The target was a glycosyl transferase from Actinomycetes.

Target sequence: MPETVINVCFHGIGTPRRELEPGEAPYWISVDTYHRVLDDLASWPKPVRISFDDGNASDVEIGLPGLLSRGLTADFFVLAGRLGHAGSLDEPAVKELVASGMTVGTHGMNHIPWRGLDPATNRAELVDARARIAAVTGTAVDAAACPLGRYDRRLLGDLRRFGYRRVYTSDRRATDPTAWLQPRFSIRAEDTPESFRAQATAVPPPARRARDAAKGLIKRWR

Starting minibinder: SITRALSEWEEYSIRLLERALAEAQRRLAREKDPEGPRGQKIKHHIRRLKRAIRVLKRYLLANQAQ

All structures and changes in binding described here were predicted by computation, and none was confirmed by measurement.

In the first trial, introducing L6R/Y59K was predicted to raise binding greatly. On the binder's first helix, L6 had made no lasting contact, whereas R6 formed a salt bridge with target E61 and lay against target R17 despite their shared charge. On the second helix, Y59 had rested on target D90, while K59 only grazed target V60 and E61. Positive charge probably suited this acidic patch, though neither replacement could be credited alone. This variant became the reference, the design to build on and compare against.

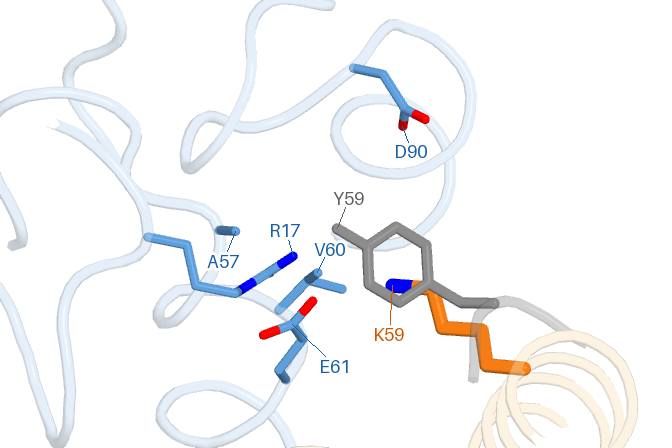
Y59K near target R17, V60, E61 and D90, with the old side chain gray, the new one orange and target residues blue. In every panel, a dashed line is a polar contact in that particular model; the discussion ignores those that don't recur across predictions.

S13Y, when placed in the reference, shifted predicted binding sharply for the worse. On the first helix, S13 had hydrogen-bonded to the backbone of target E61 and nestled against target P65. The variant could not be placed reliably on the target, perhaps because that spot had no room for a ring.

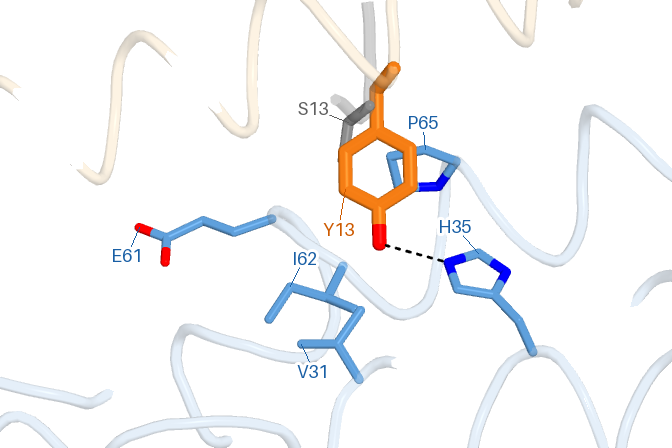
S13Y with target E61, I62 and P65.

Next to the reference, the W9Y/S13I variant was predicted to bind far worse. Binder Y9 kept tryptophan's contact with target I62 and traded target E61 for V31. I13 still met target P65 but lacked a hydroxyl for the backbone hydrogen bond. That loss was a plausible cause, although both replacements came together and contacts elsewhere also shifted.

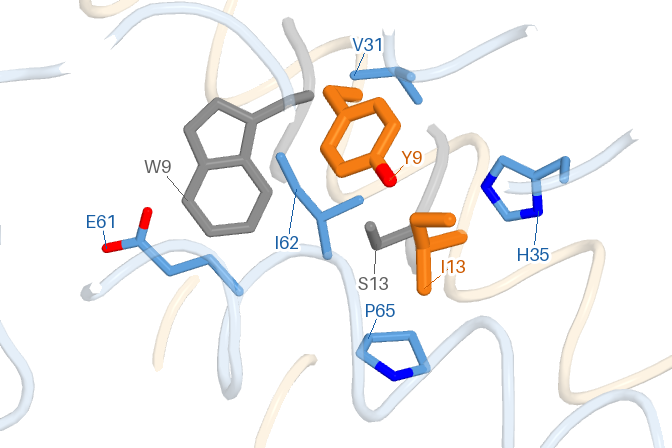
W9Y/S13I among target V31, E61, I62 and P65.

Once R6K was made, the binder was expected to grip about as tightly as the reference. Lysine preserved both the salt bridge to target E61 and the contact with target R17, suggesting that either long, positive side chain could serve. R6 stayed.

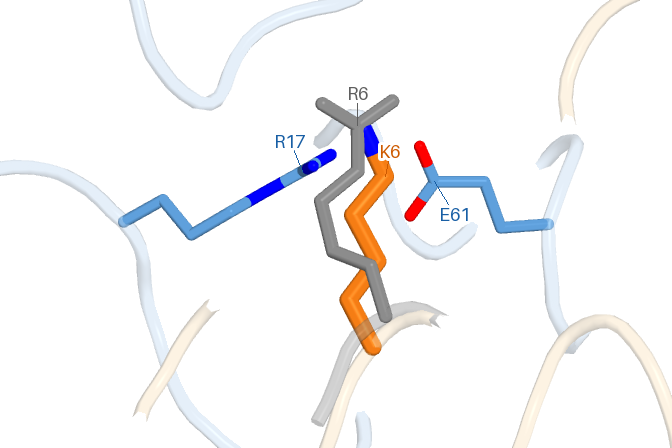
R6K beside target R17 and E61.

Introducing R48N on the second helix lowered predicted binding. Arginine and asparagine both leaned on target S100, so the contacts did not explain why the shorter, neutral side chain fared worse.

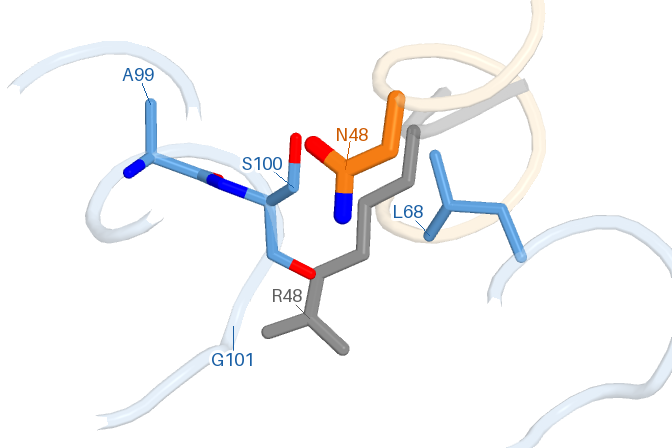
R48N near target A99, S100 and G101.

Placed in the reference, A20Q caused a large unfavorable shift in computed binding. The methyl group of A20, on the first helix, had sat against target S69. No dependable bound arrangement emerged with glutamine, which may have been too long for such a close approach.

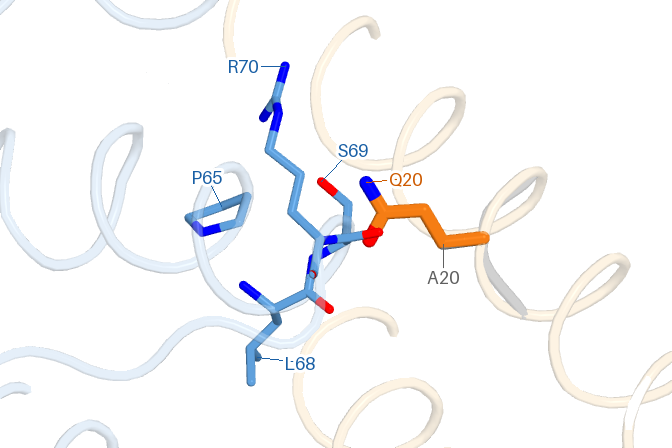
A20Q laid onto the reference's pose, near target L68, S69 and R70.

Compared with the reference, the K59A variant was predicted to bind much worse. Alanine gave up lysine's light touch on target V60 and E61, and the salt bridge from binder R6 to target E61 disappeared too. The lysine's charge may have mattered more than its faint contacts implied.

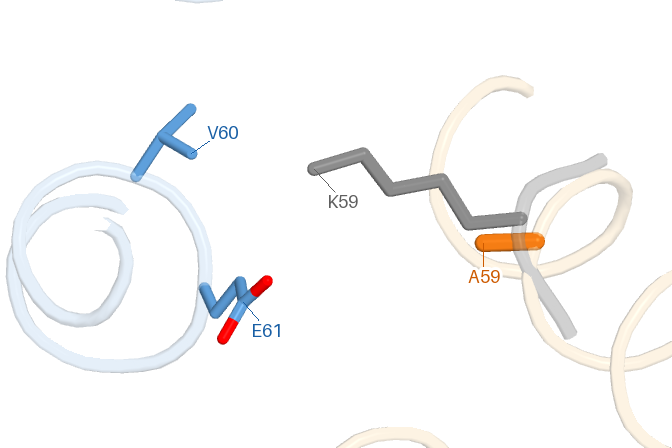
K59A with target V60 and E61.

With K59F in place, the modelled grip was far looser than the reference's. Phenylalanine found no stable partner on the target, although binder H45 gained a hydrogen bond to the backbone of target L68. Neither a small nor a bulky nonpolar residue had substituted for lysine, which again pointed to charge.

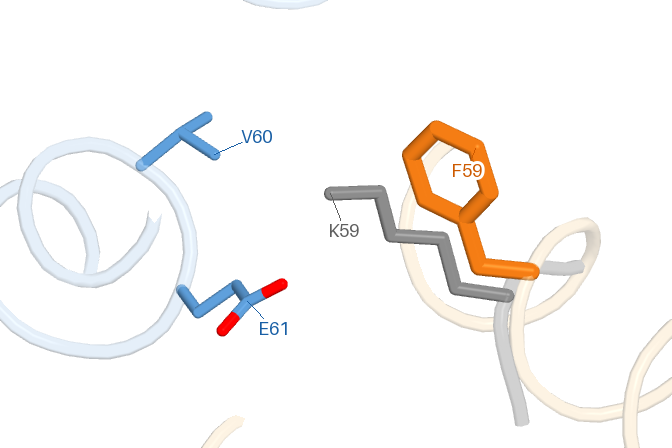
K59F with target V60 and E61.

Introducing Y12K on the first helix was predicted to lower binding. The tyrosine ring had lain against target H35, whereas lysine held no consistent contact. Binder R6 also lost its contacts with target R17 and E61, and binder S13 its hydrogen bond, so the ring may have helped seat the helix.

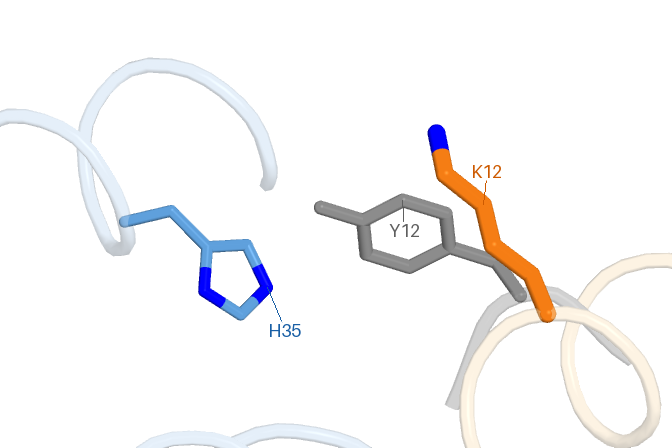
Y12K beside target H35.

A52K, when added to the reference, moved predicted binding steeply downward. On the second helix, A52 had only brushed target L68 and E96, and the variant had no convincing placement. Lysine might have paired with that glutamate, but its bulk probably did not fit the gap.

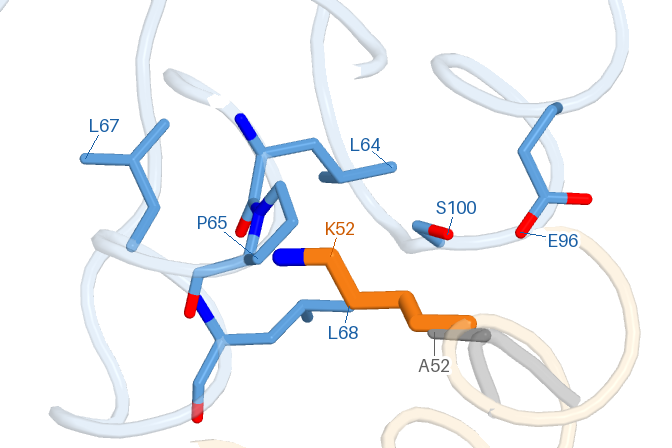
A52K laid onto the reference's pose, near target L68, E96 and S100.

Next to the reference, the Y12F variant was predicted to bind about equally well. Phenylalanine maintained the contact with target H35. Taken with Y12K, this suggested that the ring mattered and the hydroxyl was dispensable. The reference kept Y12.

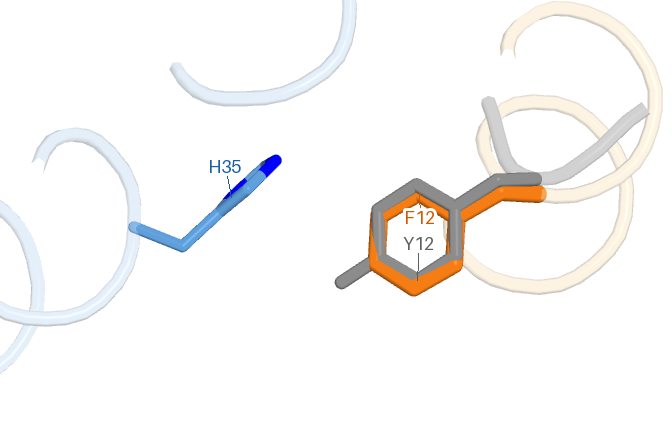
Y12F beside target H35.

Once W9E was made, the binder was expected to grip far more tightly than the reference. W9 had rested on target E61 and I62. Glutamate touched target G14, T15, V31 and I62, and hydrogen-bonded to both the backbone and side chain of T15. Satisfying those polar loop groups likely outweighed the lost salt bridge between binder R6 and target E61. This variant became the reference.

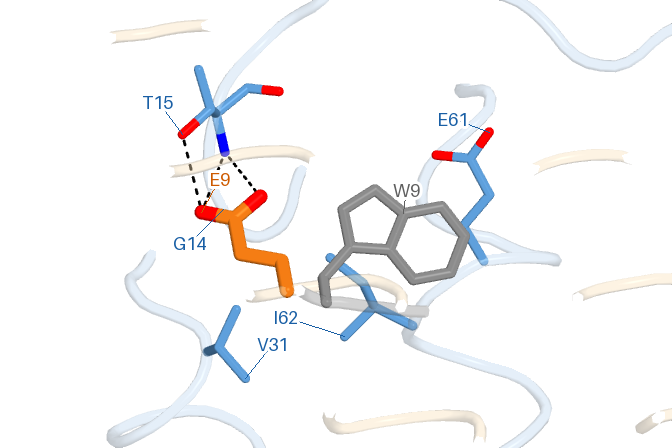
W9E among target G14, T15, V31, E61 and I62.

Introducing E10D/L17F lowered predicted binding greatly. On the first helix, E10 had formed a salt bridge with target R17 while sitting against target E61, and L17 had fitted against target P65 and L68. The variant yielded no trustworthy complex. The ring may have crowded that hydrophobic patch, but its effect could not be separated from that of the shorter acid.

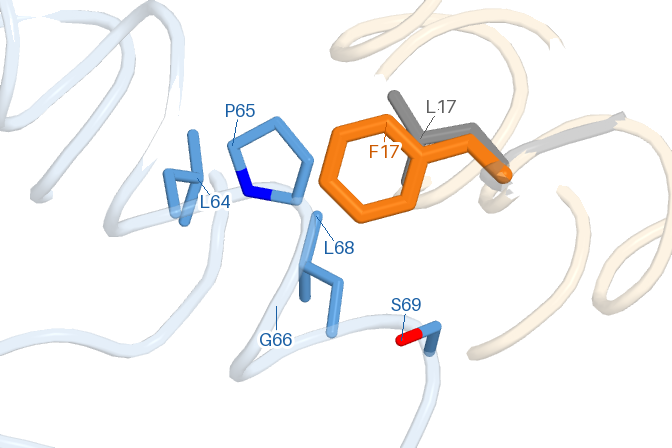
L17F laid onto the reference's pose, near target P65, L68 and S69.

E9I/Y12F, when placed in the reference, shifted computed binding unfavorably. I9 retained only the contact with target I62 and lost both hydrogen bonds to target T15, while F12 still met target H35. Since Y12F alone had been neutral in the earlier reference, losing the glutamate was the likelier cause.

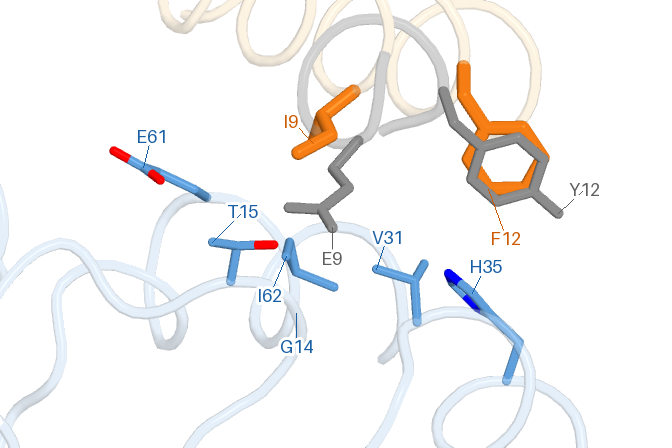
E9I/Y12F with target T15, V31, H35 and I62.

Set against the reference, the E10L variant was predicted to bind better. Leucine gave up the salt bridge to target R17 but still touched target E61, now without bringing two negative charges together. Binder R6 regained its salt bridge to that glutamate, and binder I2 and A5 reached target R17 and T15, respectively, though a few other contacts faded. Relief of repulsion plausibly explained the gain, and E10L was carried forward.

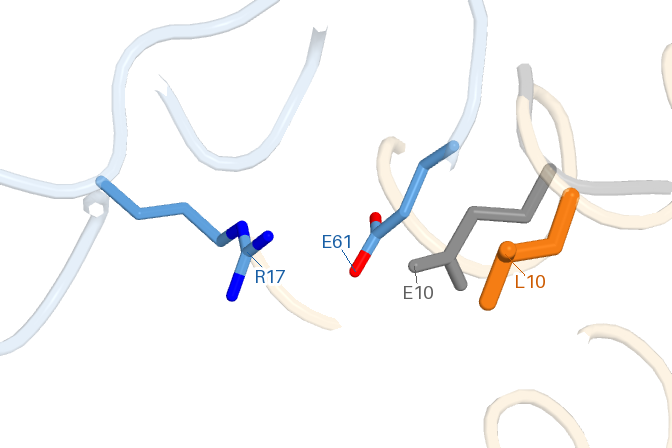
E10L beside target R17 and E61.

After R51E/K59R was made, the predicted grip was about as tight as the reference's. R59 formed salt bridges with target E61 and D90, albeit near positive target R17. E51 turned a salt bridge with target E96 into a pairing of like charges, and binder R48 lost its hydrogen bond to the backbone of target S100. Gains and losses may have cancelled, and neither replacement was kept.

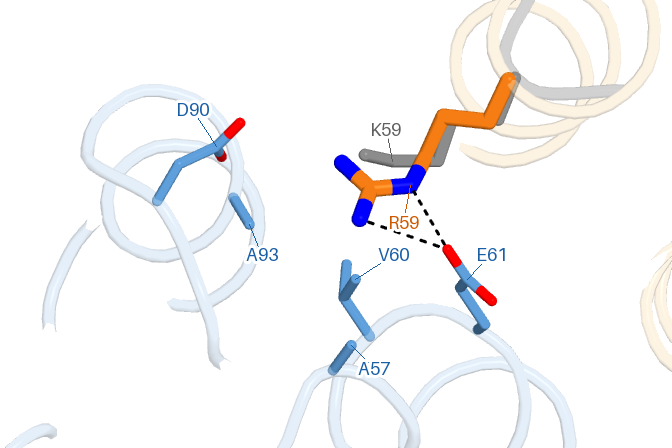
K59R near target V60, E61 and D90.

The best design overall carried L6R/W9E/E10L/Y59K and was predicted to bind far better than the start, with a confidently modelled interface.

Final sequence: SITRARSEELEYSIRLLERALAEAQRRLAREKDPEGPRGQKIKHHIRRLKRAIRVLKRKLLANQAQ

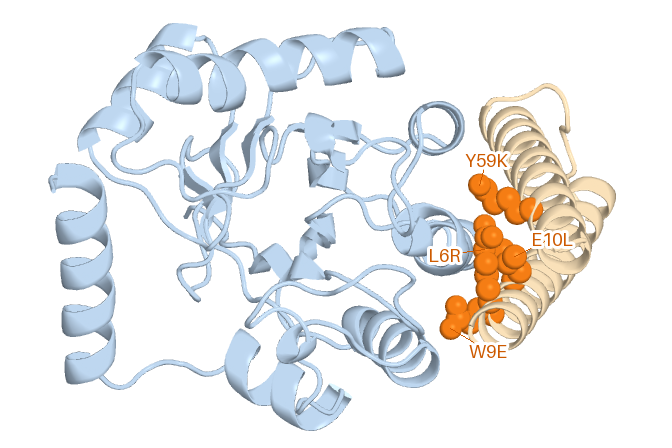
The whole final complex, with the target pale blue, the binder pale orange and side chains that differ from the start as orange spheres.

On the binder's first helix, the predictions favored glutamate at position 9 to hydrogen-bond with target T15, an aromatic ring at 12 against target H35, and serine at 13 to reach the backbone of target E61. Around the side chain of that target glutamate, they preferred long, positive residues at binder positions 6 and 59, and uncharged leucine at 10. Binder L17 and L49 covered target L68, while the second helix's R48 engaged the backbone of target A99 and S100, and its R51 paired with target E96.

The predictions argued against bulky replacements for the binder's small S13, A20 and A52, against removing the ring at 12 or the positive charge at 59, and against shortening R48 to asparagine.